Mutating a nanobody against the UPF0102 protein ED559_09600

The target was ED559_09600, a UPF0102 family protein from Phycisphaerales. The site lay where its beta strands meet the end of a helix, and combined exposed backbone and aliphatic side chains with several lysines and arginines.

Target sequence: MLRFLAKDSSVGARGERTAARWLKKQGYRVMGRNVRVGVGEADIVCLAPDKKTIVIVEVKARIALKQDGPRPERNVGCRKQQKLRSVARSVARKLDLEDRPLRIDVVGIEFIENQRKPVVRHHPSAVSG

Starting nanobody: QVQLVESGGGSVQAGGSLRLSCAASGTTLSNYIMGWFRQAPGKEREGVAALLVSSGSTYYADSVKGRFTVSLDNAKNTVYLQMNSLKPEDTALYYCAAARGLNKIETDPSDYEYWGQGTQVTVSA

Backbone model:
């Protein structure tokens, strides 16, 4: 009974695709997926619906029997948060958009075995500063 | 500020060819998706072709695959749309557009940040 899988598993890849589609439906423009910069990698890079804010999205996905277990997106550790801030700055430089607001979000995806639609939870600004 | 200027439109008979040009100024294109769109009278603007400059990846609408080719001349900061085997249904106002992008091509006009003025292409039977 594995409730959380590593990011580079088939669940992680499926979760990232699901998150990207979901974000697009919410008015985000997905500019890239699995974007590598010198200091790390971003799961999803978006422009927010305001068409100004650059958003880096960390995706946490898992398969679950029911929706009542621990949420996959509850904690992003301090070291990962620092990495995400560095990645966000590097992405902004790469896009020549360093004057734009930056935001780091977390999206949790739960694939419930008896349900066709996954549960999506979007946490804007989940990583501050 | 990015500015885009199209040229090369005109009238041709069906089966003919045209090459559209889109000269860009105000930025280099390395972080951009360059898109070609068209709008016929009474229809919505639709994506025709696109080029992700960083990778060279391209997109073509099904209606133009095998007939149209998008390309870039970095030295001239200019994107081209070579249109071969033209059909009357290709008649439209053609627009060049640009959007920032990393590794994903966009085909929806609402995702594009900068637009040219358009150049008319008319294909007679």
């Amino acid at each position: 009974m594995l409730r959380f899988l590593a990011k580079d598993s088939s669940v992680g890849a499926r979760g990232e695709r699901t998150a990207a589609r979901w974000l697009k439906k919410q008015g985000y423009r997905v500019m890239g997926r699995n974007v590598r910069v010198g200091v790390g990698e971003a799961d999803i890079v978006c422009l927010a619906p305001d068409k100004k804010t650059i958003v880096i999205v960390e995706v946490k996905a898992r398969i679950a029997l029911k929706q009542d277990g621990p949420r996959p997106e509850r904690n992003v550790g301090c070291r990962k948060q620092q990495k995400l801030r560095s990645v966000a700055r590097s992405v902004a430089r790469k896009l020549d958009l360093e004057d734009r607001p930056l935001r780091i979000d977390v999206v949790g995806i739960e694939f419930i075995e008896n349900q066709r639609k996954p549960v999506v939870r979007h946490h804007p600004s989940a990583v501050s500063g | 500020q990015v500015q885009l200027v199209e040229s090369g439109g005109g009238s041709v008979q069906a089966g003919g060819s045209l090459r559209l040009s889109c000269a860009a100024s105000g930025t280099t294109l390395s972080n951009y998706i360059m898109g070609w769109f068209r709008q016929a009278p009474g229809k919505e603007r639709e994506g025709v072709a696109a080029l992700l400059v960083s990778s060279g990846s391209t997109y073509y609408a099904d209606s133009v695959k095998g007939r149209f080719t998008v390309s870039l001349d970095n030295a001239k900061n200019t994107v081209y749309l070579q249109m071969n085997s033209l059909k009357p249904e290709d008649t439209a106002l053609y627009y060049c557009a640009a959007a920032r992008g990393l590794n994903k091509i966009e085909t929806d006009p609402s995702d594009y940040e900068y637009w040219g003025q358009g150049t008319q292409v008319t294909v007679s039977a």

Residues are numbered sequentially along each chain, without an antibody scheme. At the start, the nanobody's CDR3 lay along the target strand running through R29 and M31 and reached across to target L95, while CDR1 met target K94. All structures and effects on binding described here were computed, and none was measured. Each trial was compared with its parent, the best design up to that point.

Trial 1 was N103R/E113D. In CDR3, N103 had rested against target G32 and hydrogen-bonded to the R33 backbone, while E113 had formed a salt bridge with target R29. The variant was predicted to bind more weakly. It could not be placed reliably on the target, and neither mutation could be singled out as the cause.

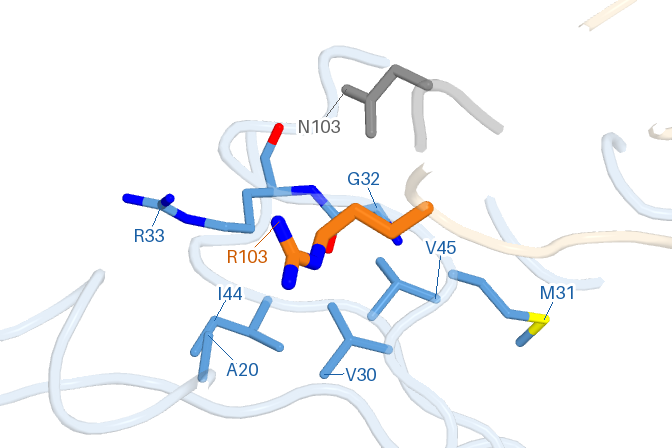
N103R near target M31, G32 and R33, with the variant laid onto the parent's pose; in the close-ups the old side chain is gray, the new one orange and target residues blue. Only one of the repeated predictions is pictured each time, with dashes for its possible hydrogen bonds; the discussion ignores those that don't recur across predictions.

Trial 2 made R100G/K104Y. Binder R100 had lain against target L95 and L97, with hydrogen bonds to R29 and the L95 backbone, and binder K104 had sat near the similarly charged target K24. The predicted effect was negative, and no dependable pose emerged. Losing the arginine's packing was a plausible cause, though the tyrosine may have contributed.

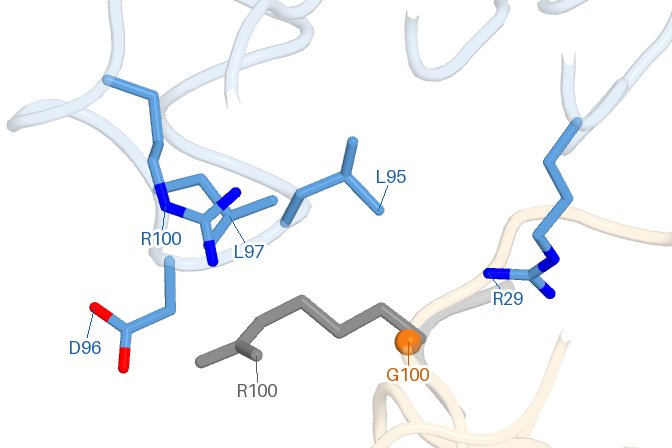
Binder R100G, overlaid on the parent's pose, with target R29, L95, L97 and R100.

Trial 3 introduced N31Y in CDR1, where the asparagine had hydrogen-bonded to the backbone of target K94. This design was predicted to bind more tightly and became the parent. The tyrosine both packed against K94 and hydrogen-bonded to it, while binder L102 exchanged its packing on K94 for target M31. The aromatic ring probably offered a good surface for the lysine's long aliphatic stem.

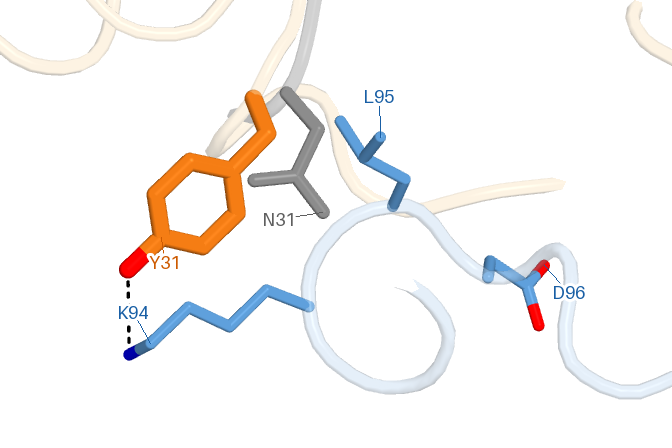
N31Y beside target K94, L95 and D96.

Trial 4 combined L102F/N103R. Binder L102 had nestled among target M31, V35, V45 and L95, pairing its backbone with that of M31, and N103 had bonded to the target R33 backbone. The predicted effect was strongly negative. The pose was uncertain, so crowding by either larger side chain remained only a possible explanation.

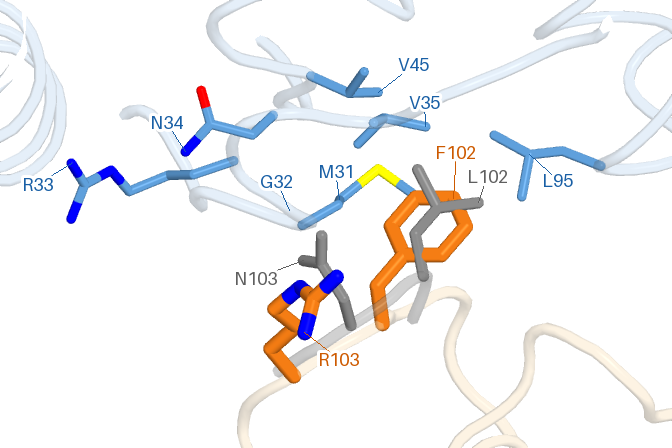
L102F/N103R with target M31, R33, V35, V45 and L95.

Trial 5, D111K, reversed the charge of a CDR3 residue that had only grazed target R29. The mutant was predicted to bind more weakly. The lysine did pack against R29, but bringing positive charges together probably cost more than that contact returned.

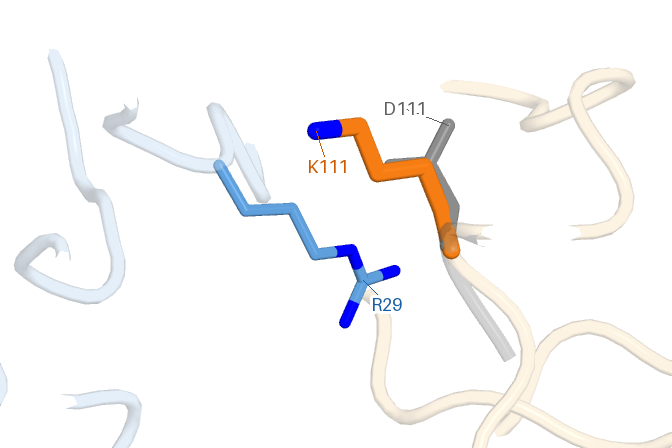
D111K next to target R29.

Trial 6 made L102M, replacing the leucine held among target M31, V35, V45 and L95. The variant was predicted to bind much more weakly and had no well-defined pose. Methionine is also hydrophobic and similar in volume, which suggested that leucine's branched, less flexible shape mattered.

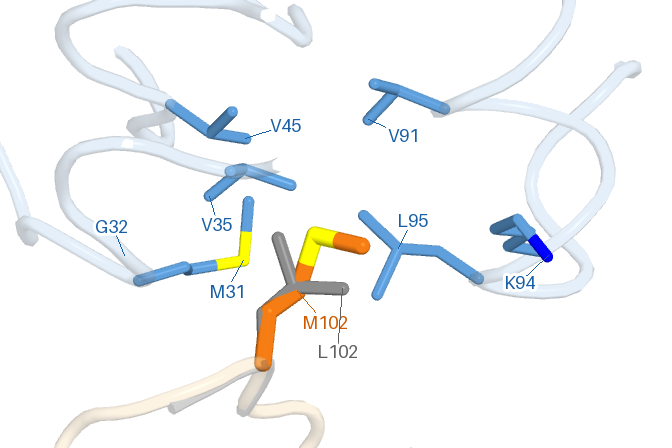
L102M among target M31, V35, V45, V91 and L95.

In trial 7, L102W put an indole ring in place of the same leucine, facing the same aliphatic patch. The predicted effect was large and negative. No trustworthy placement was found, but tryptophan was probably too bulky to fit while the backbone stayed paired with target M31.

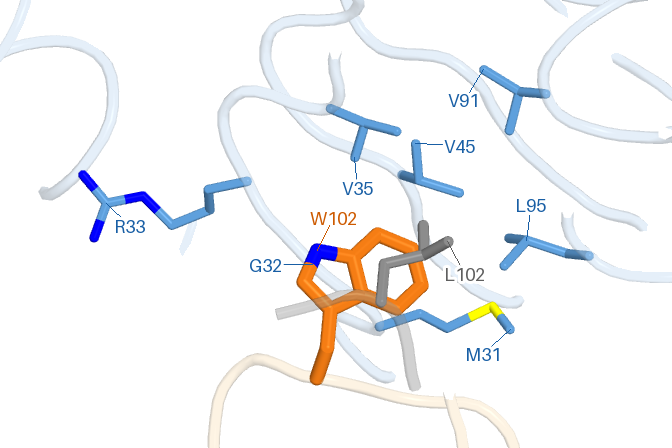
L102W with target M31, V35, V45, V91 and L95.

Trial 8 changed CDR1 with Y31E/I33N. Y31 had packed and hydrogen-bonded with target K94, and I33 had made only glancing contact with target R29. The pair was predicted to bind far more weakly, with the pose unresolved. Although glutamate complements lysine in charge, it lacks the ring's packing surface; a polar residue at binder position 33 might also have disturbed the loops.

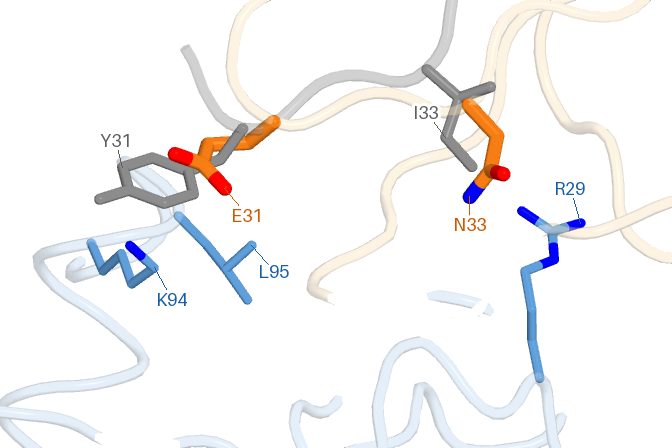
Y31E/I33N with target R29, K94 and L95.

Trial 9, Y31F/L102M, removed the hydroxyl from the tyrosine against target K94 and replaced the leucine in the aliphatic patch. The predicted effect was negative, and the complex could not be modelled with confidence. The penalty was smaller than for L102M alone, so phenylalanine may have softened it, but there were no contacts to show how.

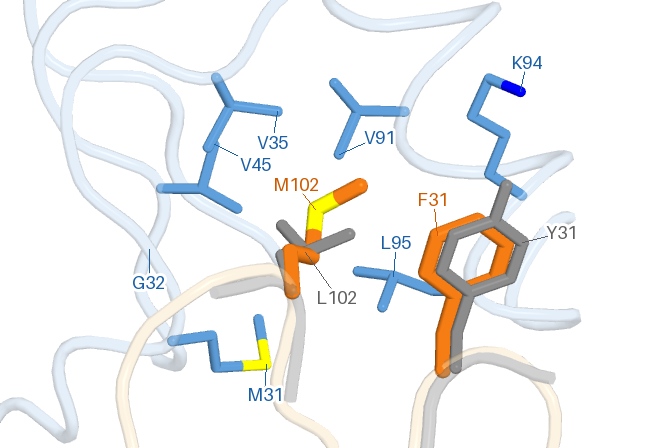
Y31F/L102M with target M31, V35, V45, K94 and L95.

Trial 10 was K104E, at the CDR3 lysine that had sat close to target K24. The mutant was predicted to bind more tightly and was carried forward. E104 formed a salt bridge with target R33, packed along M31, G32 and R33, and paired its backbone with M31. Binder N103 also gained a backbone bond to M31, and binder S110 one to target K51, although E113 lost its bridge to target R29. Replacing repulsion with attraction probably let the loop settle along the strand.

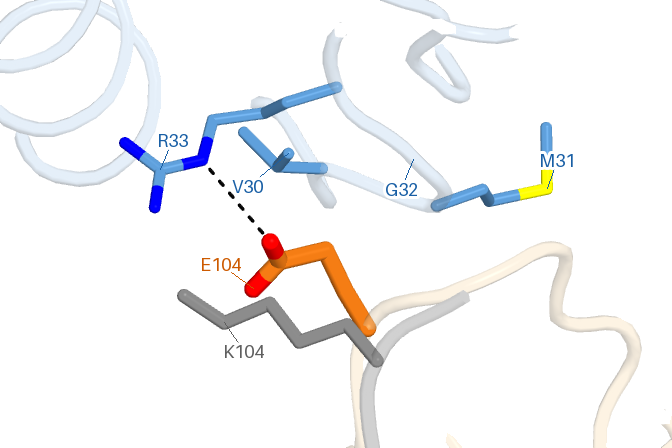
K104E alongside target V30, M31, G32 and R33.

Trial 11 made E113D alone, at a glutamate that now only brushed target R29 and target R100. The predicted effect was negative. The aspartate kept no steady contact, and binder E104 lost its salt bridge with target R33. In this parent, the shorter acid may have fallen short of the arginines and allowed the loop to shift.

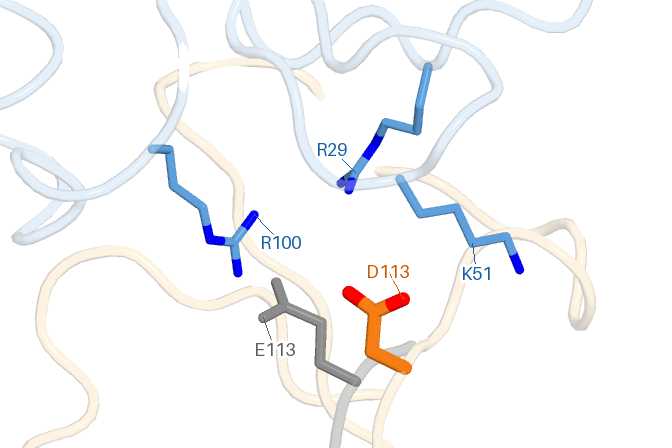
E113D with target R29, K51 and R100.

Trial 12 paired N103D/D111E. N103 had lain against target G32 and bonded to the backbones of M31 and R33, while D111 had touched target R29 and formed a salt bridge with K51. This variant was predicted to bind much more weakly and yielded no reliable pose. Aspartate lacks asparagine's side-chain hydrogen-bond donor, which might matter against backbone, but the longer acid at 111 could also have been responsible.

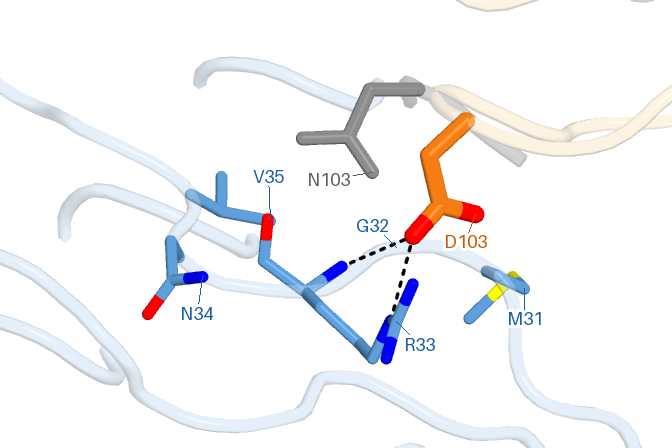
N103D near target M31, G32, R33 and N34.

Trial 13 placed proline in CDR3 with L102P, where leucine had supplied both aliphatic packing and a backbone bond to target M31. The predicted effect was strongly negative. Proline still touched target M31 and L95 but no longer reached V35 or V45, and both it and binder N103 lost their backbone pairing with M31. With a short ring and no amide hydrogen, it probably spoiled packing and pairing together. New contacts from binder Y31 to target L95 and binder R100 to target D96 evidently did not compensate.

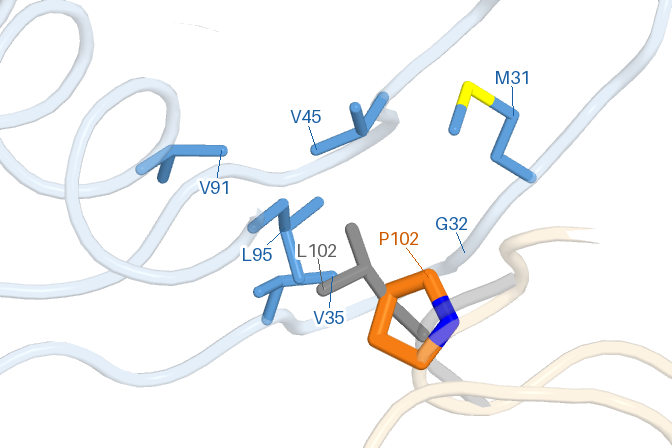
L102P with target M31, V35, V45 and L95.

Trial 14, N103H, changed only the asparagine lying along target M31, G32 and R33. The mutant was predicted to bind far more weakly, and its position on the target was unclear. Histidine can form hydrogen bonds, so the site may have required the particular size and geometry of a small neutral amide, a reading compatible with the arginine and aspartate variants.

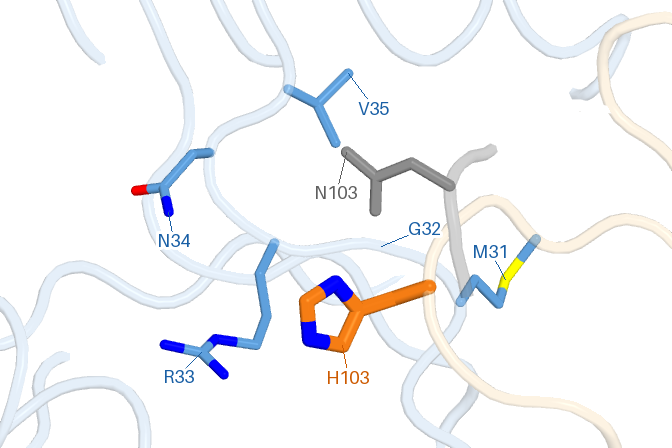
N103H beside target M31, G32, R33 and N34.

Trial 15 made R100N/E113Q. Binder R100 had covered target L95 and L97 and bonded to the L95 backbone, whereas E113 had only skimmed target R29 and R100. A large negative effect was predicted. N100 retained just the backbone hydrogen bond to target R29, and Q113 made marginal contacts; binder L102 also lost its packing on target M31, and E104 its bridge to target R33. As with glycine, the loss of arginine's reach seemed a likely cause, though it could not be separated from neutralizing E113.

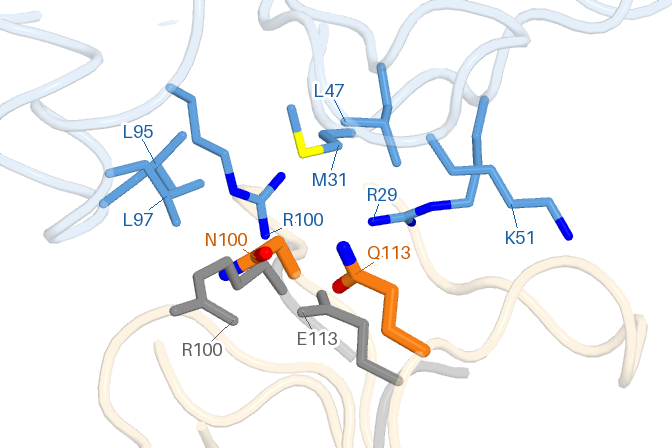
Binder R100N/E113Q with target R29, K51, L95, L97 and R100.

Trial 16 was G101T, at a CDR3 glycine in faint contact with target R29, M31 and L95. The predicted effect was positive, and this design became the parent. Threonine hydrogen-bonded to the M31 backbone, and binder E113 regained its salt bridge with R29, while L102 lost its packing on M31 and S110 its bond to target K51. The small hydroxyl side chain probably helped fasten the loop to the strand.

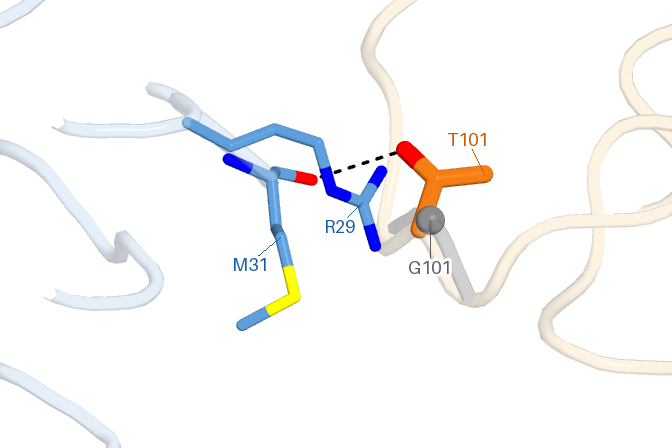
G101T next to target R29 and M31.

Trial 17 combined S54R/S110K. S54, in CDR2, had no persistent target contact, and S110, in CDR3, had scarcely reached target K51. The variant was predicted to bind more tightly, so both mutations were kept. R54 still made no steady contact and K110 only grazed K51, leaving the gain unexplained and attributable to neither alone.

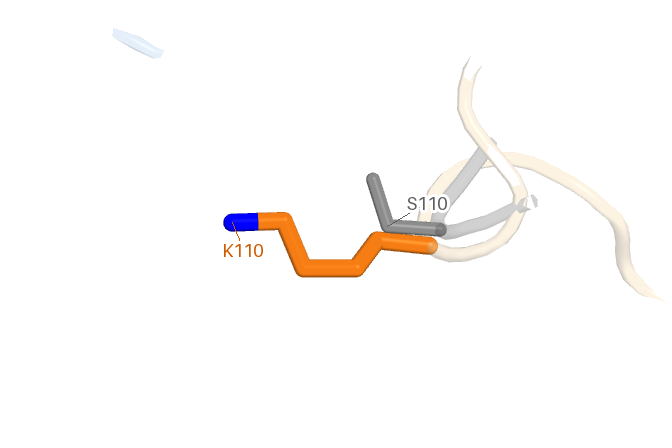
S110K, with no target residue close enough to be drawn.

Trial 18 made E113D in a parent whose glutamate formed a salt bridge with target R29. Predicted binding was essentially unchanged, and the parent was retained. Aspartate preserved the bridge, which may explain why it was tolerated here but not in trial 11.

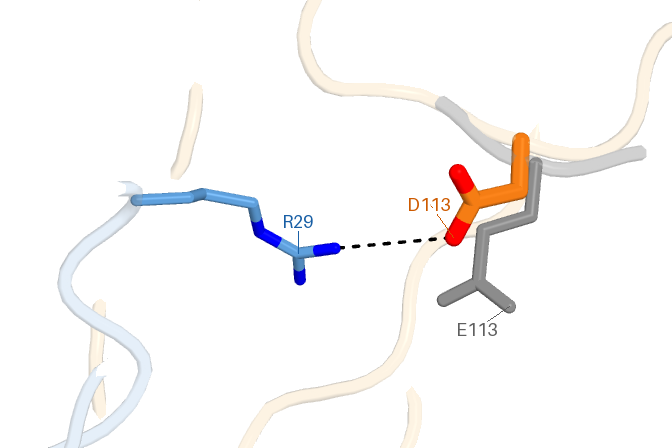
E113D beside target R29.

The best design was the one from trial 17, carrying N31Y/S54R/G101T/K104E/S110K. It was predicted to bind far more tightly than the starting nanobody, and its interface was modelled with confidence.

Final nanobody: QVQLVESGGGSVQAGGSLRLSCAASGTTLSYYIMGWFRQAPGKEREGVAALLVRSGSTYYADSVKGRFTVSLDNAKNTVYLQMNSLKPEDTALYYCAAARTLNEIETDPKDYEYWGQGTQVTVSA

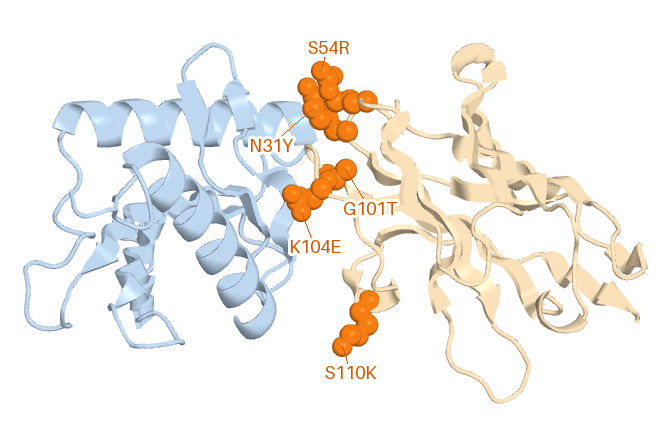
The final complex, with the target pale blue, the binder pale orange and side chains that differ from the start shown as orange spheres.

For this target, the predictions favored a CDR3 hydrogen-bonded along the backbone from M31 to R33, with binder positions 100 to 104 at the heart of the interface. They favored leucine at 102, which ended up against target V35, V45, V91 and L95, flanked by a small hydroxyl side chain at 101 and asparagine at 103. Glutamate was preferred to lysine at 104, where the final model kept its packing along the strand but not its salt bridge. A long arginine at binder position 100 appeared to suit target L95 and L97, although it was never mutated alone.

Around that core, the predictions favored an aromatic residue at binder position 31 against target K94, and the best design kept acids at 106, 111 and 113 around target R29. They argued against aromatic, flexible or proline replacements for L102, against replacing N103, and against lysine at 104 or 111, close to the target's basic side chains. Added positive charge was accommodated at binder positions 54 and 110, where there was little or no contact.